# Reshaping a minibinder against ribosome-recycling factor

A tryptophan, with its broad double ring, sits in a loop of our target, ribosome-recycling factor from Candidatus Pelagibacterales. Facing it is a helical minibinder of 67 residues. Every structure and outcome here is computed, and none comes from measurement.

Target sequence: MFDQIKLDIEKRMDSSILSSKSEMSGIRAGRASPNMLESVKIEAYGQKMNINQVANITTPDARTINVDIWDQANVSIVDKALRESDLGINPMIEGNLIRLPLPQLTEERRSEFLKMASKISENTKIAIRNIRRDGIEKIKKLEKDKEIGQDDSKKFQEKIDLITTSKINIIDEIQKSKEQDLKNI

Starting binder: MDESLREAFREFANLLSEVGSRVSDELLRRYVSRFRAISSSKSLSDSQKESEVRRLIREFKKEIAEQ

Predicted starting complex, target first:
């Protein structure tokens, strides 16, 4: 009946929105993350090691990586490895702490990420509209089969349209939030 | 650095790396502070540093097992 159609539509639309949130999080605009240092190897204690094996790595903000080295003897080793890496970062040493300020995002690169976010949003809206169409077709079939009257059919289609508008608004909010994040880097 | 001392330092570093995210910040800071004191000591011999780090490893493992 209509309750089952409504539930199915809402579930499918919410699944599409969840997928779009996942795709948006995949747009990594050079935001500070400990995994950016995974490619850097150092020699410590007679063994080739990753930085996370000699330091605590934190991200105090979106533009900075902190490397708090456990053993002072490794500070110069890690500093040298970071400077020799392809990361393009100039380490700043403060005792056991190495701060890594990330390069600023270029306007050209920011524009590319904004276009990606817009495309994800539009593709999600297309999926939402397809789900709406499937729901409308199911309601019209119930009317054609005389399982519901014309007044109920119109009422149910209006409810599907309201649900659709609500889901589109959520997609717009997700895009706006991502665009704001990209403008603040 | 003596090979035995190097091995002890490596073992402690690997332990910190393995469990660092699963222990409280307070516990981690306390053990890192103790390790730094041992590593940077000018009065401890290599043998004494090794002994102290191995003790540190045993104590850390015991505290991890307790939470």
């Amino acid at each position: 009946m209509f309750d089952q159609i409504k539930l199915d539509i809402e579930k499918r639309m919410d699944s599409s929105i969840l997928s779009s949130k996942s795709e948006m999080s995949g747009i990594r605009a050079g935001r500070a993350s400990p995994n950016m240092l995974e490619s850097v190897k150092i020699e410590a204690y007679g063994q080739k090691m990753n930085i996370n094996q000699v330091a605590n790595i934190t991200t105090p903000d979106a533009r900075t990586i902190n490397v708090d080295i456990w053993d002072q003897a490794n500070v110069s080793i890690v500093d040298k490895a970071l400077r020799e890496s392809d990361l393009g970062i100039n380490p700043m040493i403060e005792g056991n702490l190495i701060r890594l300020p990330l390069p600023q995002l270029t306007e050209e690169r920011r524009s590319e990420f904004l276009k990606m976010a817009s495309k994800i949003s539009e593709n999600t809206k297309i999926a939402i509209r397809n789900i709406r169409r499937d729901g409308i077709e199911k309601i019209k079939k119930l009317e054609k089969d005389k399982e519901i009257g014309q007044d109920d059919s119109k009422k149910f289609q209006e409810k599907i349209d309201l649900i659709t508008t609500s889901k589109i608004n959520i997609i717009d909010e997700i895009q706006k939030s991502k665009e704001q994040d990209l403008k603040n880097i | 650095m003596d090979e035995s001392l190097r091995e002890a330092f490596r073992e402690f570093a690997n332990l910190l790396s393995e469990v660092g995210s699963r222990v409280s910040d307070e516990l981690l800071r306390r053990y890192v502070s103790r390790f730094r004191a041992i590593s940077s000591s000018k009065s401890l011999s290599d043998s004494q540093k090794e002994s102290e780090v191995r003790r540190l490893i045993r104590e850390f493992k015991k505290e991890i097992a307790e939470q």

That tryptophan is the target's W70. Each step edits the incumbent, the best binder so far, and edits carry forward only when they produce a new incumbent.

## 1. Positions 9, 16 and 66

The binder's F9 rests on target Y45 and its L16 on target W70, while its E66 has no steady partner. What follows from F to Y at position 9, L to A at 16 and E to A at 66?

Prediction: Computed binding goes down, and no reliable pose emerges. Alanine may fall short of W70, but three simultaneous edits leave the cause open.

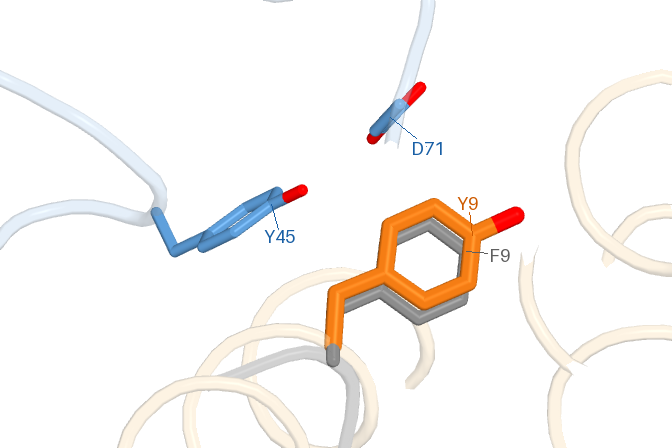
F to Y at 9 near target Y45 and D71, with the old side chain gray, the new one orange and target residues blue. Throughout, dashed lines are the polar contacts of just the one model drawn; the text follows the consensus of the predictions, so the two can differ.

## 2. Position 6

In helix 1, the binder's R6 lies against target Y45 and G46. What does R to A at position 6 do?

Prediction: Computed binding goes up, giving a new incumbent. A6 still touches Y45, though not G46, which suggests that this loop needs no long, charged partner here.

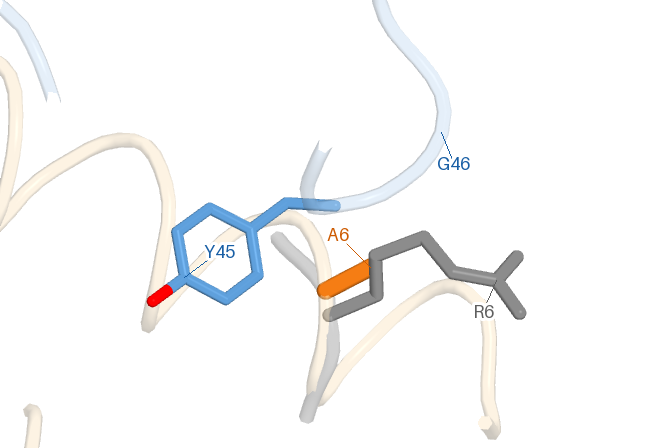
R to A at 6, beside target Y45 and G46.

## 3. Positions 9 and 10

Binder F9 and R10 both touch target Y45; R10 also hydrogen-bonds to its backbone and contacts target Q47. What about F to W at position 9 with R to Q at 10?

Prediction: Computed binding goes down sharply, with no dependable placement. Tryptophan may be too bulky, or glutamine too short to reach the backbone.

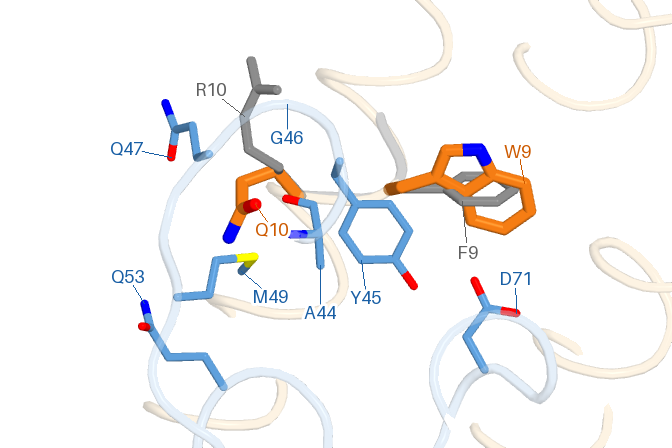
F to W at 9 and R to Q at 10, near target Y45, G46 and Q47.

## 4. Position 9

The ring of binder F9 leans on target Y45. How does F to V at position 9 fare?

Prediction: This edit alone sends computed binding far down, and the pose becomes uncertain. Valine probably lacks the reach to cover Y45, and its branched shape is less comfortable in a helix.

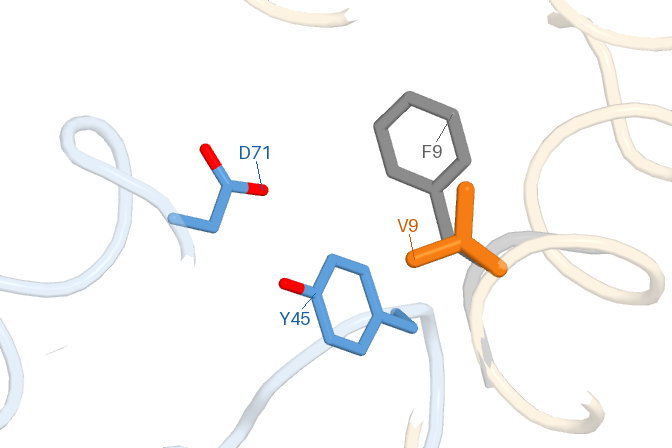
F to V at 9, with target Y45 and D71.

## 5. Positions 28 and 36

On helix 2, binder L28 grazes target N56. Binder R36 forms a salt bridge with target D68, hydrogen-bonds to the backbone of I69 and W70, and touches N96. What comes of L to F at position 28 and R to W at 36?

Prediction: Computed binding goes down steeply, leaving no trustworthy pose. Tryptophan cannot reproduce arginine's charged network, a plausible cause, although the other edit may contribute.

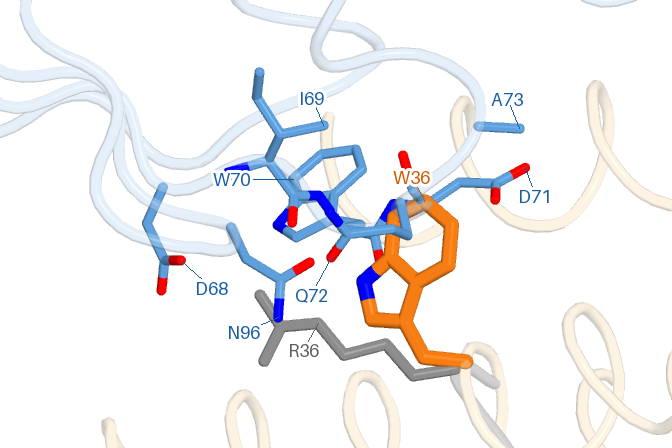
R to W at 36, among target D68, I69, W70 and N96.

## 6. Position 32

Binder V32 sits against target W70. What happens with V to M at position 32?

Prediction: Down goes computed binding, by a wide margin, and the binder cannot be placed reliably. Both residues are nonpolar, so shape is the likely issue: methionine may be too long for the space beside W70.

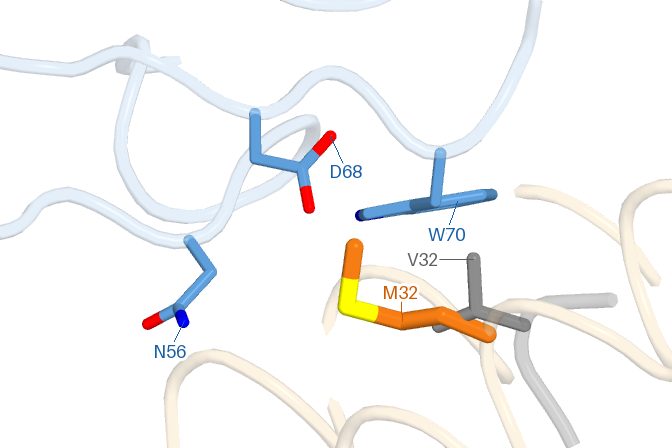
V to M at 32, near target N56, D68 and W70.

## 7. Positions 14 and 35

Binder N14 hydrogen-bonds to target Q53, and binder F35 contacts target W70 and D71. Where do N to F at position 14 and F to Y at 35 lead?

Prediction: Computed binding goes far down. Y35 keeps its contacts and adds a hydrogen bond to target Y45, but F14 only brushes Q53. Binder A13 also leaves W70, and binder S17 loses its bond to the backbone of target N52. These losses apparently outweigh the new bond.

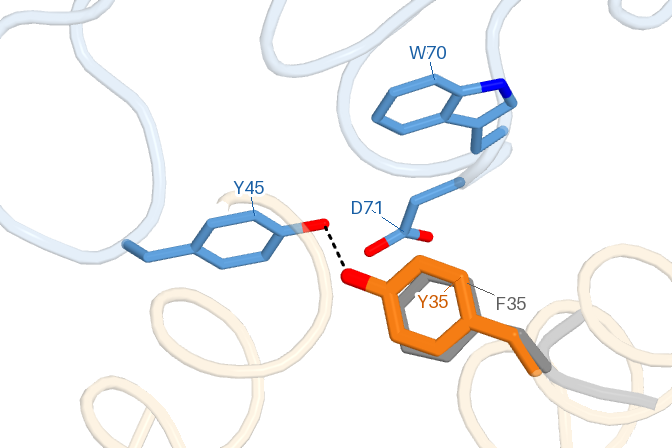
F to Y at 35, with target Y45, W70 and D71.

## 8. Positions 9, 35 and 36

Binder F9, F35 and R36 engage target Y45, W70 and D68, respectively. What should we expect from F to L at position 9, F to K at 35 and R to M at 36?

Prediction: Computed binding goes down heavily, without a credible pose. Two aromatic rings and a salt-bridging group vanish together, so their costs cannot be separated.

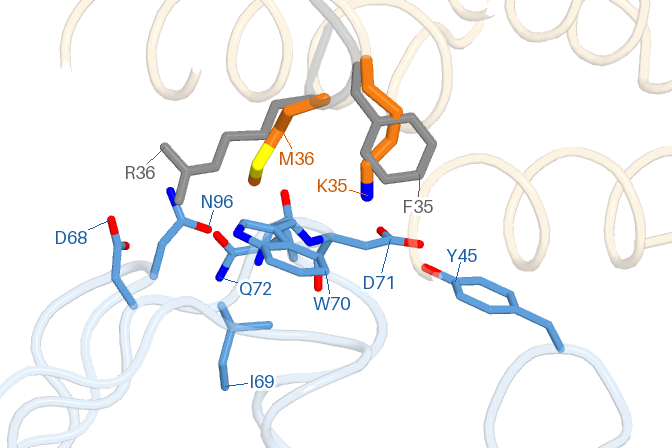
F to K at 35 and R to M at 36, near target D68, W70 and D71.

## 9. Positions 16 and 39

Binder L16 touches target W70, while binder S39 hydrogen-bonds to target D71. How does the site respond to L to E at position 16 and S to D at 39?

Prediction: The pair drives computed binding far down, and placement is unreliable. One carboxylate would face a largely nonpolar ring and the other a like charge, both probably unfavorable.

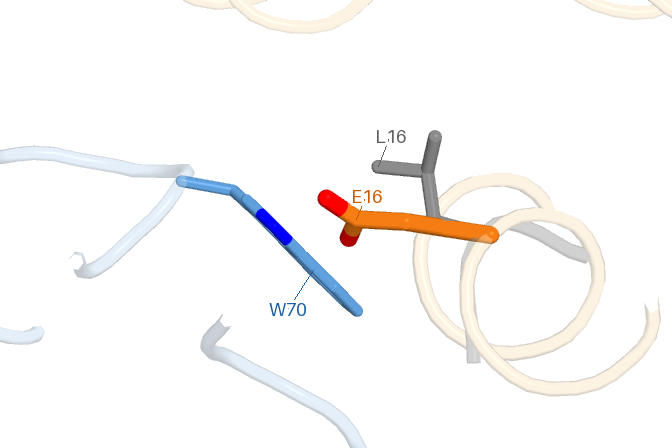
L to E at 16, beside target W70.

## 10. Positions 10, 16 and 35

Binder R10 bonds to the backbone of target Y45, and binder L16 and F35 lie against target W70. What about R to F at position 10, L to R at 16 and F to W at 35?

Prediction: Computed binding goes down a long way, with no clear arrangement. Phenylalanine's side chain cannot donate a hydrogen bond, and extra charge or bulk may disturb the packing around W70.

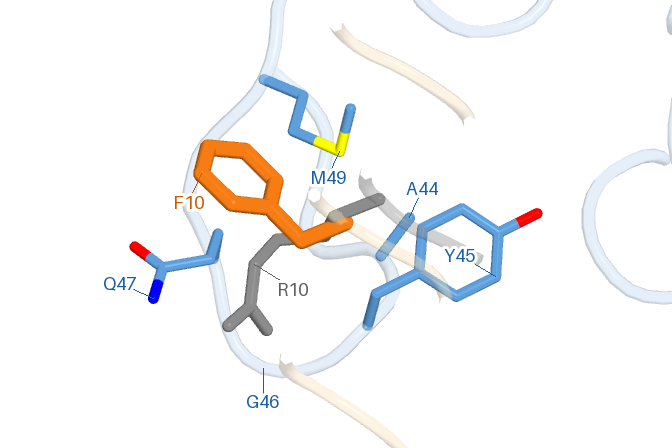
R to F at 10, near target Y45, Q47 and M49.

## 11. Positions 9, 28 and 35

Binder F9 meets target Y45, binder L28 skims target N56, and binder F35 meets target W70 and D71. What results from F to E at position 9, L to F at 28 and F to Y at 35?

Prediction: Computed binding goes down greatly, and the pose is in doubt. Charge against the Y45 ring is one suspect, though the other two edits also appeared in earlier losses.

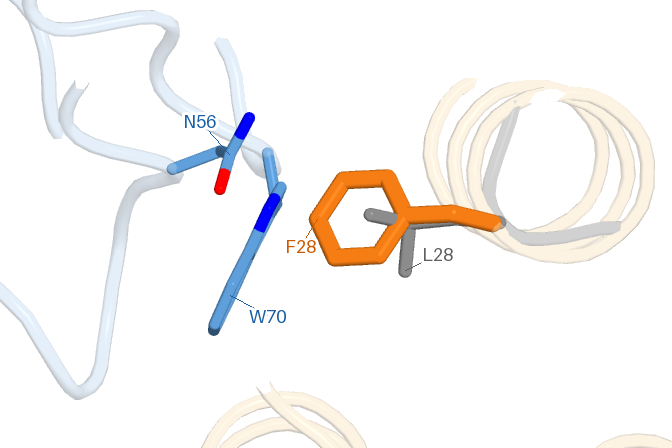
L to F at 28, with target N56 and W70.

## 12. Positions 13, 17 and 39

Binder A13 touches target W70, binder S17 engages target N52 and Q53, and binder S39 bonds to target D71. What do A to L at position 13, S to A at 17 and S to R at 39 bring?

Prediction: Computed binding goes down, and the binder docks differently. L13 meets target E173, and A17 grazes target I17, L18 and K21. R39 forms a salt bridge with E173 but lies near the like charge of target K176. These contacts say little about how each edit would suit the original site.

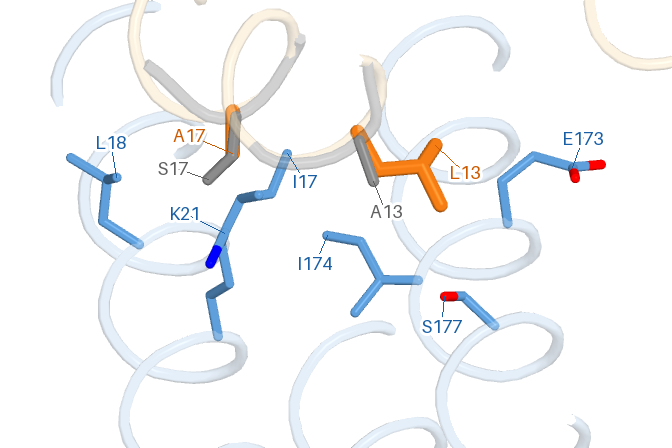
A to L at 13 and S to A at 17, with target I17, L18, K21 and E173.

## 13. Positions 6, 39 and 40

Binder A6 touches target Y45, binder S39 bonds to target D71, and binder S40 has no lasting contact. What follows from A to Q at position 6, S to A at 39 and S to N at 40?

Prediction: Computed binding goes up, and all three edits enter the incumbent. Q6 stays on Y45, A39 rests against D71, and N40 hydrogen-bonds to the backbone of target W70 and Q72. Among other shifts, binder A13 trades W70 for target M49, and binder N14 gains a bond to target Q47. Asparagine's longer reach may explain the gain, but it is not tested alone.

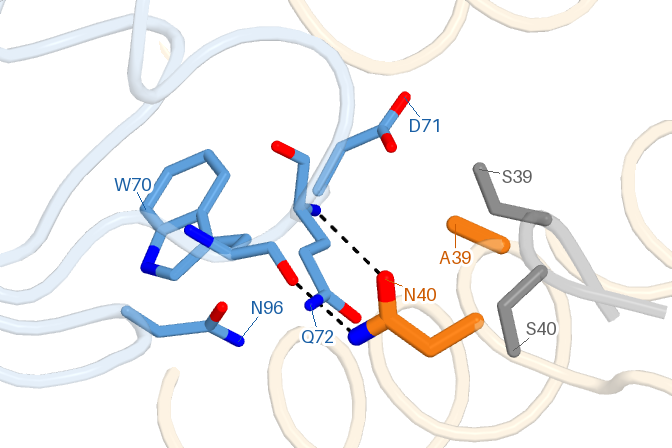
S to A at 39 and S to N at 40, beside target W70, D71 and Q72.

## 14. Positions 9 and 13

Binder F9 contacts target Y45, and binder A13 now contacts target M49. How do F to M at position 9 and A to L at 13 fare?

Prediction: Up goes computed binding, making this the incumbent. M9 keeps the Y45 contact, and L13 spans target Y45, M49 and W70, although binder N14 loses its bond to target Q53. Leucine may fill a nonpolar gap while flexible methionine makes room, so the credit belongs to the pair.

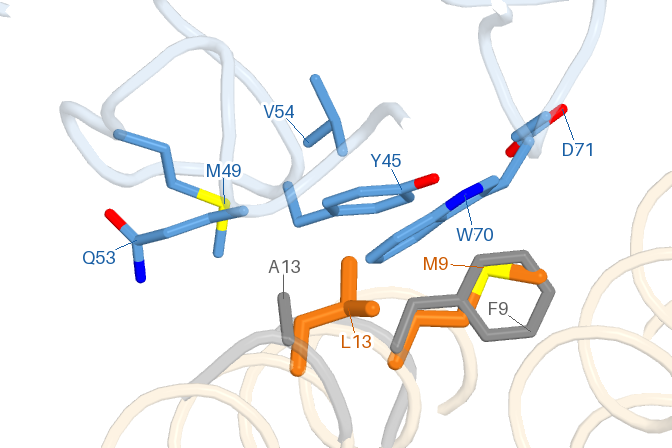
F to M at 9 and A to L at 13, among target Y45, M49 and W70.

## 15. Positions 14, 32 and 40

Binder N14 bonds to target Q47, binder V32 touches target W70, and binder N40 bonds to the target backbone at W70 and Q72. What happens with N to M at position 14, V to F at 32 and N to T at 40?

Prediction: Computed binding goes down sharply, and no convincing pose remains. Removing two amides may cost hydrogen bonds, while phenylalanine may crowd W70, as proposed for methionine in step 6.

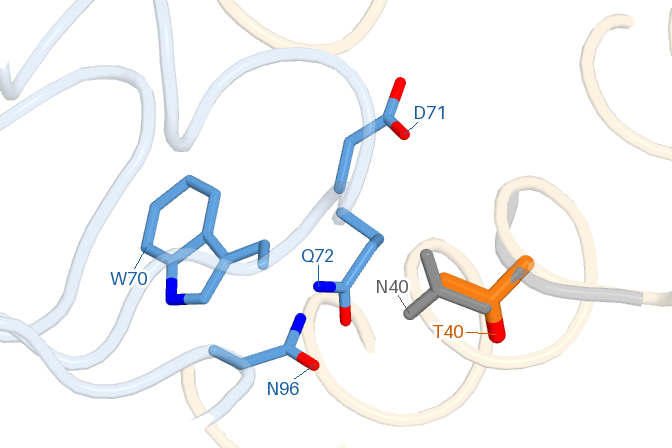
N to T at 40, near target W70, D71 and Q72.

## 16. Position 35

Binder F35 lies against target W70. What does F to E at position 35 do?

Prediction: The single edit takes computed binding far down, with no secure placement. Glutamate probably sacrifices ring packing while bringing negative charge near target D71.

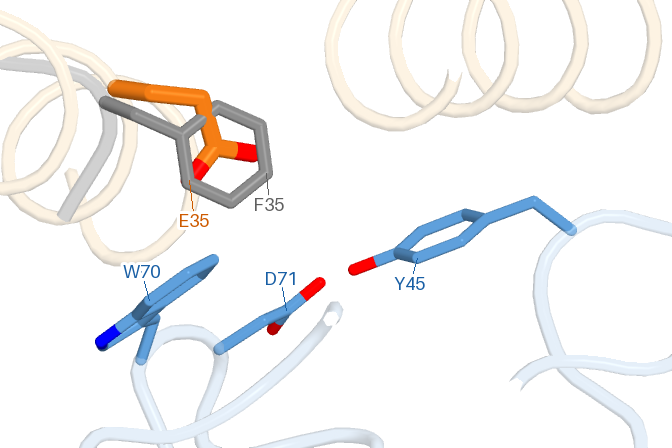
F to E at 35, with target Y45, W70 and D71.

## What does this target want?

The best design comes from step 14, with computed binding far above that of the starting binder. It carries Q6, M9, L13, A39 and N40, and its interface is predicted with confidence.

Final binder: MDESLQEAMREFLNLLSEVGSRVSDELLRRYVSRFRAIANSKSLSDSQKESEVRRLIREFKKEIAEQ

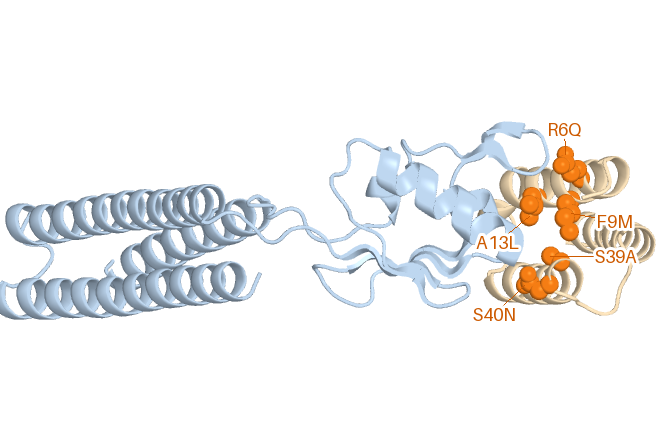
The whole final complex, with the target pale blue, the binder pale orange and side chains that differ from the start as orange spheres.

The predictions favor a fitted nonpolar surface over target Y45, M49 and W70. On the binder, that means methionine at 9 paired with leucine at 13, leucine at 16, compact valine at 32 and phenylalanine at 35.

Around this core they favor polar side chains that reach the target's backbone: binder Q6 to G46, R10 to Y45, and N40 to W70 and Q72. Binder N14 bonds to target Q47, binder R36 pairs with target D68, and small A39 sits against target D71. Most of these preferences rest on combined edits.

Single edits give the clearest predicted warnings: avoid valine at 9, methionine at 32 and glutamate at 35, and note that even alanine outperforms arginine at 6. More tentatively, the predictions favor keeping charge away from positions 16 and 39 and preserving the hydrogen-bonding groups at 10, 14, 36 and 40.